The starting design is a helical minibinder of 64 residues, set against an ABM domain-containing protein from Actinomycetota.

Target sequence: MGETVVVRYETRADAAAENQRLVERVFRELNETAPEGLRYGAFRLADGVGFVHVALVEGDDNPLRRSAAFAEFQHGAAGRMAVPPVSAGATLVGSYRLFRS

Starting binder sequence: MSERLRRLMREEAGPQAAFMLEWYRMISPPGESPEAVAREMLPEGRREFLEAVRQMRALERRLQ

Folding the sequences together gives this model.
């Protein structure tokens, strides 16, 4: 059984597009390298500034630690935020086609 | 991380350090030391992360 983490934050309106592009680069890198042990999704909320990330780590390793794209997303990220991130550990209680189980 | 520690991290260590801890520390396997996590990180991020961890530990001691 792995660990699920949920993170929610909001960007400034003028930083939302940049934040989304940085997140998209993370997923491009992950899809290219196809690491095992991570299930991960990210959402930009309908208000245009809210972002929610959901990740499930299925073992003792999390490939995001070695991700150059993730490091780029993190660089200067606090400056993009209007509401700082809050994370929570969670238990996966169900999934239907969302993470391609 | 407690809400009080989270607030202190933002106020005293800075919002970027607090940001890094919300992401890396929360996605690490339980029981793994920050030093072990850092060993697998890219060098630039590693240095910033370990400094954030050092600041967090100092603040935790003050809250006890």
């Amino acid at each position: 059984m792995g660990e699920t983490v949920v993170v929610r934050y909001e960007t400034r309106a003028d930083a939302a597009a940049e934040n989304q592009r940085l997140v998209e680069r993370v997923f491009r890198e992950l899809n290219e390298t196809a690491p095992e042990g991570l299930r991960y999704g990210a959402f930009r909320l309908a208000d245009g500034v809210g972002f929610v990330h959901v990740a499930l780590v299925e073992g003792d390793d999390n490939p995001l630690r070695r991700s150059a794209a993730f490091a780029e997303f993190q660089h200067g990220a606090a400056g993009r935020m209007a509401v700082p991130p809050v994370s929570a550990g969670a238990t996966l209680v169900g999934s239907y086609r969302l993470f391609r189980s | 991380m407690s809400e009080r520690l989270r607030r202190l991290m933002r106020e005293e260590a800075g919002p970027q350090a607090a940001f890094m801890l919300e992401w890396y520390r929360m996605i690490s396997p339980p029981g793994e030391s920050p030093e072990a996590v850092a060993r697998e990180m890219l060098p630039e991020g590693r240095r910033e992360f370990l400094e954030a961890v050092r600041q967090m530990r100092a603040l935790e001691r003050r809250l006890q």

All structures and binding effects here are computed predictions, not experimental measurements.

The binder's second helix lies across the target. Its Q16 hydrogen-bonds to the backbone of target Q74, A77 and A78, while its F19 nestles among target F73, Q74, A77, M81 and P85. Binder E22 hydrogen-bonds to target S87, and binder W23 and M26 reach the target's strands. Farther along, binder E32 and E40 form salt bridges with target R65 and R66, respectively. Each trial mutates the incumbent, the best binder so far.

## Trial 1

Do R6I, Q16L and L42T together improve, impair or maintain predicted binding?

Result: They likely impair it greatly, so the starting design stays. The variant cannot be placed reliably on the target. Leucine lacks the amide through which binder Q16 bonds to the target backbone, a plausible cause, though L42T also alters a residue resting against target R66 and A68.

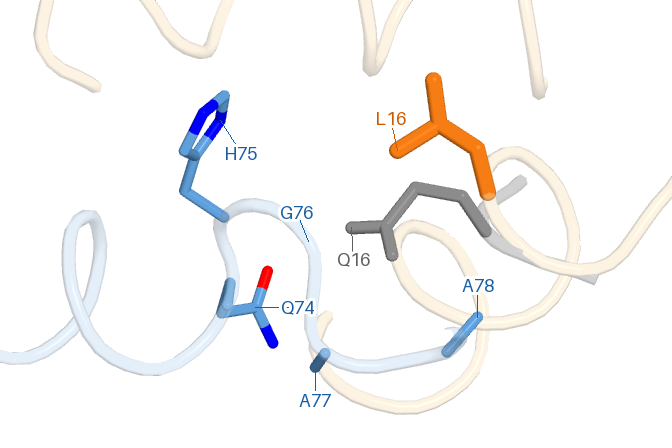
Q16L, overlaid on the earlier pose near target Q74 to A78, with the old side chain gray, the new one orange and target residues blue. The close-ups each come from a single predicted structure, whose polar contacts are dashed; only those that persist from model to model count as bonds in the text.

## Trial 2

What is the predicted effect of M20Y, S28A, E32M and V37A on binding?

Result: Positive. This variant becomes the incumbent. Binder Y20 lies against target Q74, which methionine only grazed. In the binder's loop, M32 trades the salt bridge with target R65 for packing against target D60 and R65. Binder A37 largely withdraws from that arginine, and binder A28 makes no lasting contact. Better packing may outweigh the lost charge pair, but no single mutation can be credited.

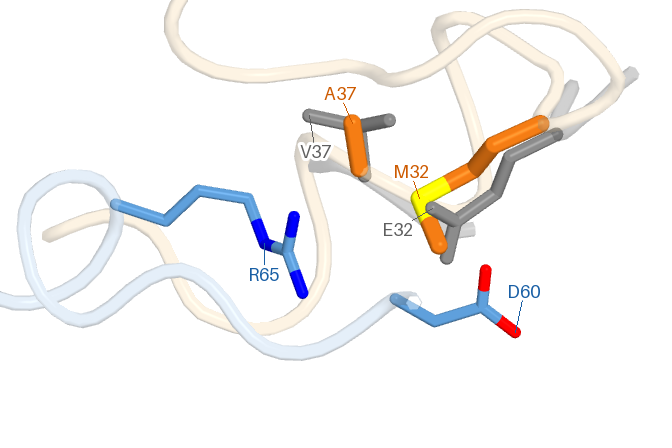
E32M and V37A beside target D60 and R65.

## Trial 3

For the R10P, Q16M, F19A and A37P variant, which way does modelled binding move?

Result: Steeply downward, and the incumbent stays. No dependable bound arrangement emerges. F19A removes the ring seated against target F73 and M81, Q16M removes a hydrogen-bonding amide, and both prolines fall in binder helices, which they may distort.

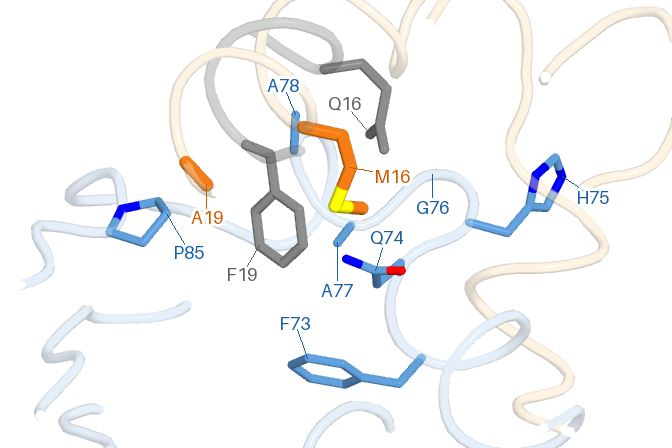
Q16M and F19A, overlaid on the earlier pose near target F73 to A78 and P85.

## Trial 4

Good or bad for predicted binding: P15I, E22N, W23F and P29S?

Result: Very bad, so none is kept. The variant's position on the target is uncertain. Asparagine may be too short to preserve binder E22's hydrogen bonds with target S87. W23F also shrinks a ring touching target V7, Y9, H53, F70 and F73, but its share is unknown.

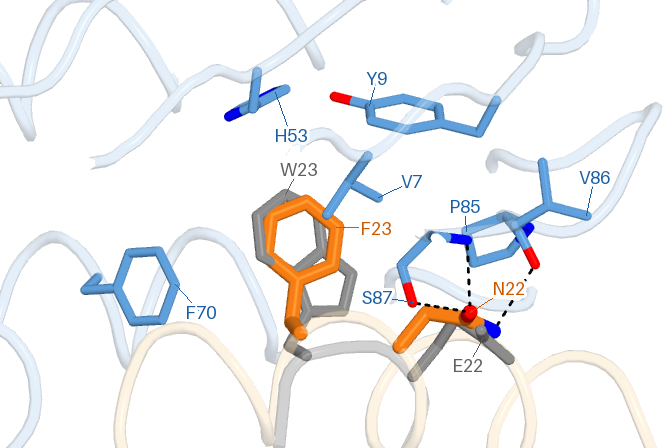
W23F and E22N among target V7, Y9, H53, F70 and S87.

## Trial 5

Should the Q16F, I27K and M41V variant be considered a downgrade from the incumbent?

Result: Yes, a large predicted downgrade, with no trustworthy placement. Phenylalanine cannot reproduce binder Q16's side-chain hydrogen bonds. I27K also puts a positive charge where isoleucine leaned against target R65, possibly causing repulsion.

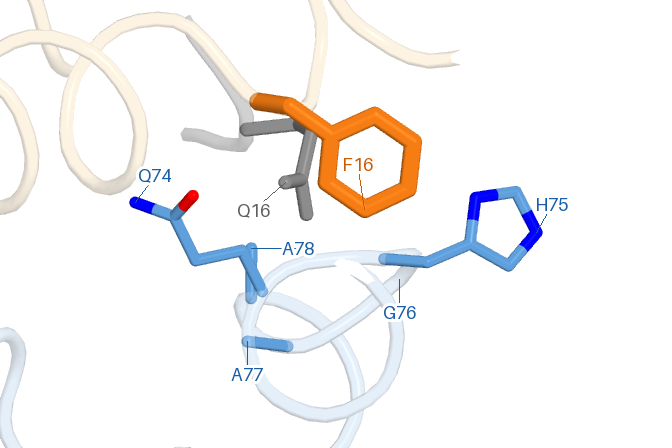
Q16F, overlaid on the earlier pose beside target Q74 to A78.

## Trial 6

Would you expect R6I, I27V and E40Q to improve, impair or maintain binding?

Result: They likely impair it severely, and no reliable complex emerges. E40Q removes the charge that pairs with target R65 and R66, which may matter more than relieving repulsion from target D61. I27V shortens another neighbor of target R65, while R6I replaces an arginine resting on target V86.

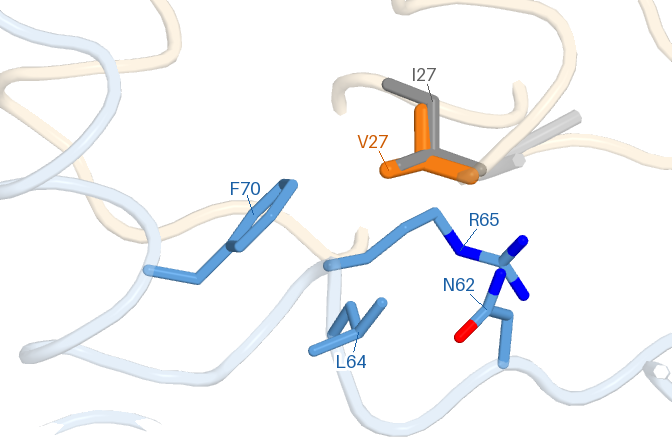
I27V near target N62, L64, R65 and F70.

## Trial 7

What is the computed effect of R4E, G14S and R25P on binding?

Result: Positive, and all three are carried forward. Neither binder E4 nor S14 steadily touches the target, and binder P25 meets target V5 as arginine did. Nearby, binder W23 gains target P85, binder I27 gains target F70, and binder M26 exchanges target Y40 and L64 for H53. Binder P15 loosens from target A78. Proline may reshape the end of the second helix, but the contacts do not settle the cause.

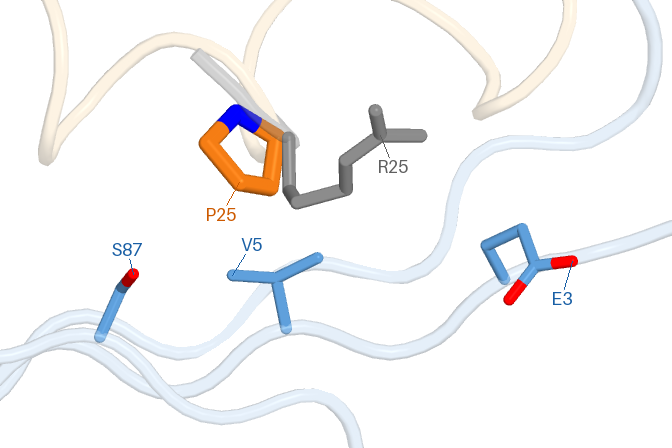
R25P beside target E3, V5 and S87.

## Trial 8

With W23L and G45T, in which direction does predicted binding change, if at all?

Result: Upward, making this the incumbent. Binder L23 keeps target P85 but gives up tryptophan's contacts with target V7, Y9, H53, F70 and F73. Binder T45 only brushes target A71 and Q74. Meanwhile, binder R10 gains a hydrogen bond to the backbone of target P85, and binder M26 regains target Y40 while losing A55. The smaller leucine may let the helix settle differently. A side chain with extensive contacts can evidently still be replaceable.

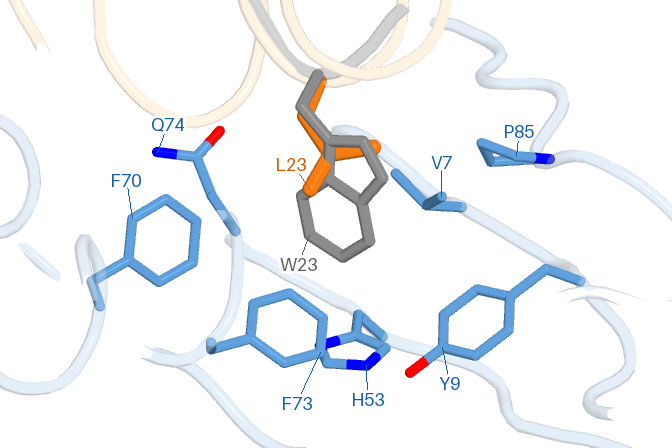
W23L among target V7, Y9, H53, F70, F73 and P85.

## Trial 9

Are Q16M and E22L good or bad for modelled binding?

Result: Decidedly bad, and the incumbent holds. The variant finds no convincing seat on the target. Binder Q16 bonds to the backbone of target Q74, G76, A77 and A78, and binder E22 to target S87. Hydrophobic replacements probably leave these polar groups without partners.

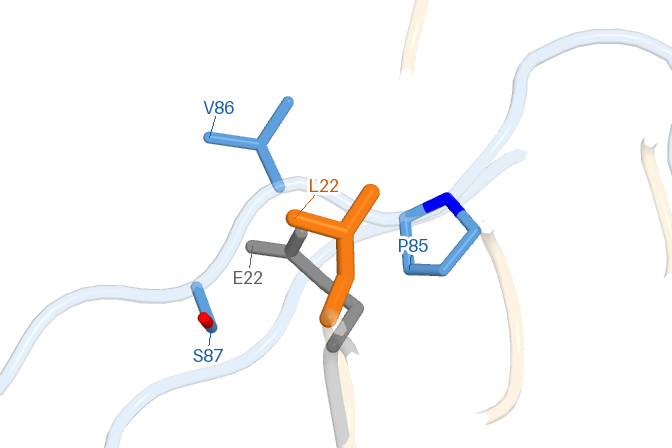
E22L beside target P85, V86 and S87.

## Trial 10

Is the F19Y, A28L, E40I and E48L variant a step down from the incumbent?

Result: Yes, a long step down in the predictions, with its placement unresolved. F19Y adds a hydroxyl in a largely hydrophobic pocket, and E40I removes the charge facing target R65 and R66. Binder A28 and E48 had only faint contacts, although leucine at binder position 28 could crowd target N62 and R65.

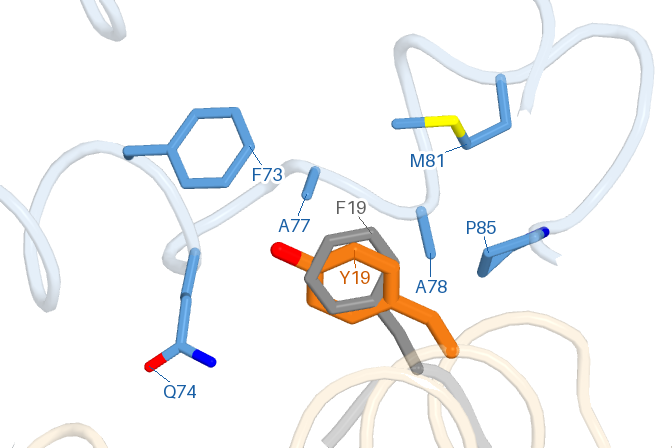
F19Y among target F73, Q74, A77, M81 and P85.

## Trial 11

Are Q16D, M26F, I27L and A37V likely to improve, impair or maintain binding?

Result: They are predicted to impair it greatly. Binder F26 adds contacts with target A55, L64 and F70, binder L27 retains isoleucine's partners, and binder V37 meets target R65. However, the shorter, charged binder D16 loses glutamine's hydrogen bonds to the target backbone. The extra packing apparently cannot compensate.

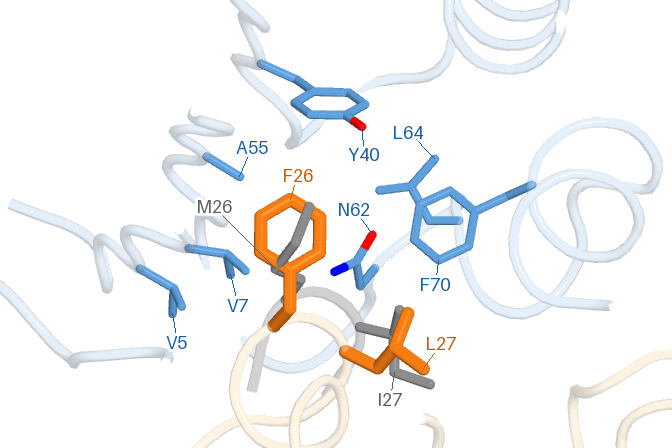
M26F and I27L among target V5, V7, Y40, A55, L64 and F70.

## Trial 12

What verdict describes the expected effect of Q16N, M26F, I27L and T45H on binding?

Result: Negative, and strongly so. Binder H45 gains a hydrogen bond to target Q74, but binder N16 loses glutamine's bonds to the target backbone. This time binder F26 rests only against target V5 and A55, binder L27 loses its packing, and binder R10 leaves target P84 and P85. The damage may be spread across the interface.

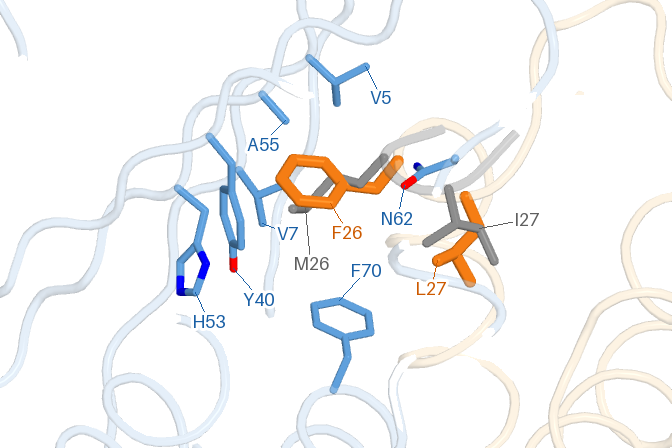
M26F and I27L near target V5, Y40, H53, A55 and F70.

## Trial 13

Which way do Y20L and E48T shift computed binding?

Result: Downward, so the incumbent remains. Binder L20 still lies against target Q74, while binder T48 loses a faint contact with target H75. Binder Q16, though unchanged, loses its hydrogen bond to target G76 and its packing against target G76 and A78. Tyrosine may help position that glutamine, but E48T could also contribute.

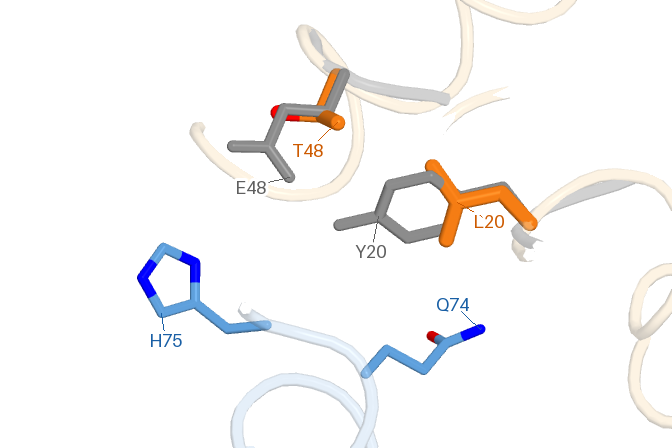
Y20L and E48T beside target Q74 and H75.

## Trial 14

Good or bad for expected binding: Q16N with M32G?

Result: Bad by a wide margin. Asparagine keeps the amide but is one carbon shorter, and it merely grazes target A78 without glutamine's hydrogen bonds. This suggests that reach matters as well as polarity. Binder G32 also gives up methionine's contacts with target D60 and R65, so the blame may be shared.

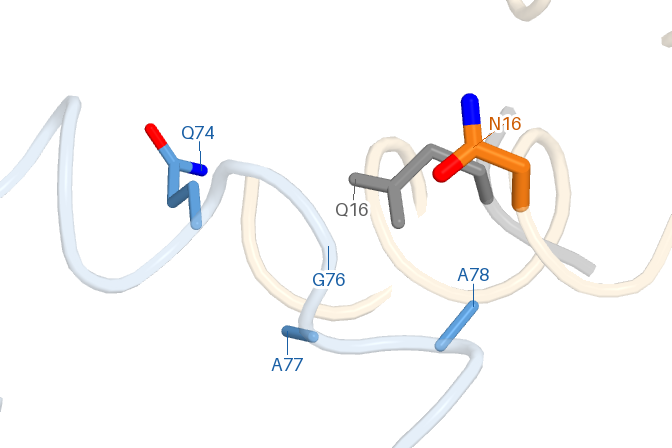
Q16N beside target Q74, G76, A77 and A78.

## Trial 15

Do P15L, E22W, P25V and P29Q amount to a downgrade?

Result: Yes, a major predicted downgrade, without a credible bound position. Bulky tryptophan replaces the binder glutamate that bonds to target S87. Removing the binder prolines near target A78, V5 and D60 may also loosen the second helix's ends and the following loop.

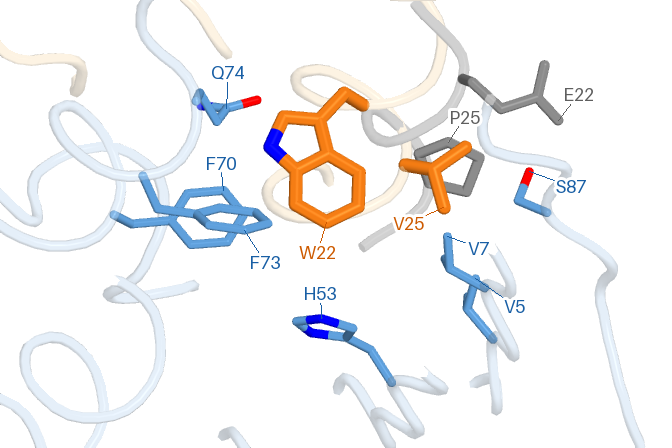
E22W and P25V, overlaid on the earlier pose near target V5, V7, H53, F73 and S87.

## Trial 16

By your estimate, do F19W and A37D improve, impair or maintain binding?

Result: They likely impair it sharply, the prediction says. Binder W19 reaches target Y9 and hydrogen-bonds to target Q74, and binder D37 forms a salt bridge with target R65. Yet binder I27 loses its backbone hydrogen bond to that arginine, gaining one to target N62, and binder M32 loses target D60 and R65. The new interactions may displace more useful ones.

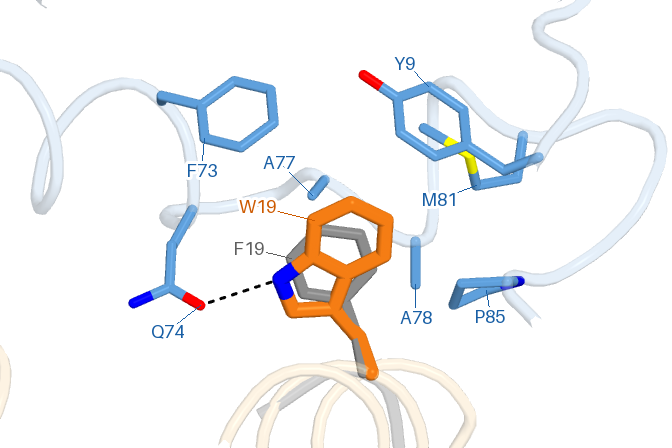
F19W among target Y9, F73, Q74, M81 and P85.

## Trial 17

What is the modelled effect of I27D and M41S on binding?

Result: Negative, by a large amount. Binder D27 hydrogen-bonds to target Q74 but holds a charge against hydrophobic target L64 and F70, where shedding water is probably costly. Binder S41 loses a marginal contact with target R65, and binder P29 and M32 both leave target D60.

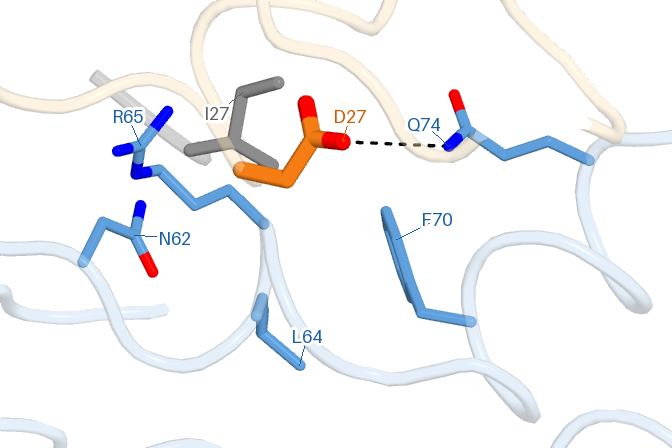
I27D among target L64, R65, F70 and Q74.

## Trial 18

For Q16N, Y20M and A37V, what is the direction of any predicted change in binding?

Result: Far downward. Binder N16 again fails to bond to the target backbone, and binder M20 only skims target Q74. Binder R10 also loses target P84 and P85. Closer contact between binder V37 and target R65 appears insufficient to offset these losses.

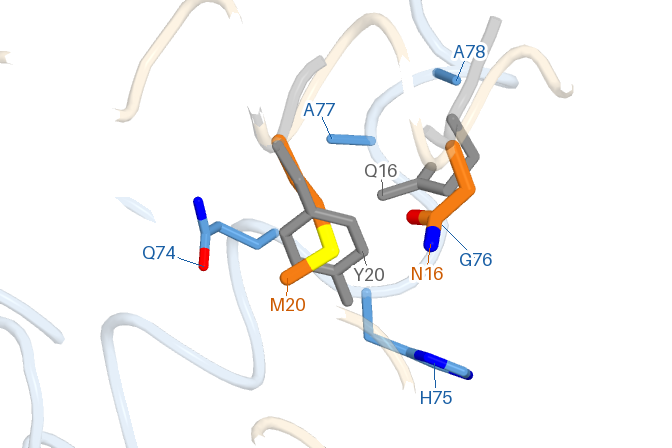
Q16N and Y20M beside target Q74 to A78.

## Trial 19

Should R10F, Q16L, F19L and E22W together count as a downgrade?

Result: Yes, a severe predicted downgrade, and the incumbent stays. Every new side chain touches the target, but the hydrogen bonds from binder positions 10, 16 and 22 disappear. Binder L19 also falls short of target F73 and M81. Hydrophobic contact seems a poor substitute for these polar attachments.

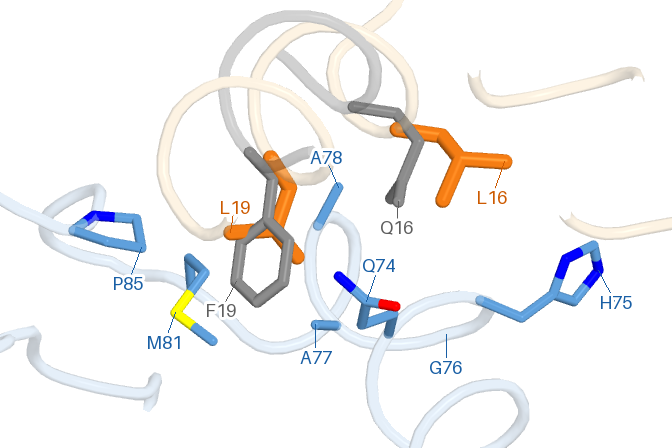
F19L and Q16L near target Q74 to A78, M81 and P85.

## What the target wants

The best design comes from trial 8 and is predicted to bind far better than the start. It carries R4E, G14S, M20Y, W23L, R25P, S28A, E32M, V37A and G45T.

Final binder sequence: MSEELRRLMREEASPQAAFYLELYPMIAPPGMSPEAAAREMLPETRREFLEAVRQMRALERRLQ

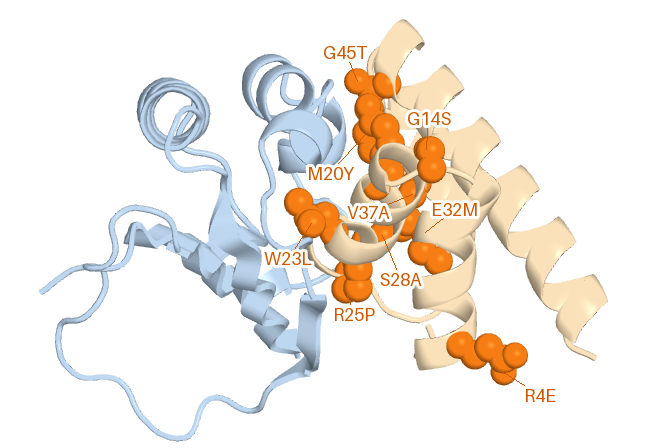
The final complex, with the target pale blue, the binder pale orange and side chains that differ from the start as orange spheres.

The predictions favor a second helix that combines hydrophobic packing with well-placed hydrogen bonds. Because mutations always come in groups, each positional preference is an inference. The best supported is glutamine at binder position 16, long enough to bond to the backbone of target Q74 and G76 to A78. Every variant with a shorter or hydrophobic residue there fares far worse. Binder E22 supplies another polar attachment at target S87, supported by binder R10 at target P85.

For packing, the predictions favor binder F19 against target F73 and M81, binder M26 on the target's strands, and binder I27 against target L64 and F70. Binder Y20 suits target Q74, binder M32 suits target D60 and R65, and acidic binder E40 complements target R65 and R66. Leucine suffices at binder position 23, and proline fits at 25.

The predictions argue against replacing binder Q16 or E22, resizing or hydroxylating binder F19, charging binder position 27, or neutralizing binder E40. They also give no reason to pursue extra contacts at the expense of the existing hydrogen bonds to the target backbone.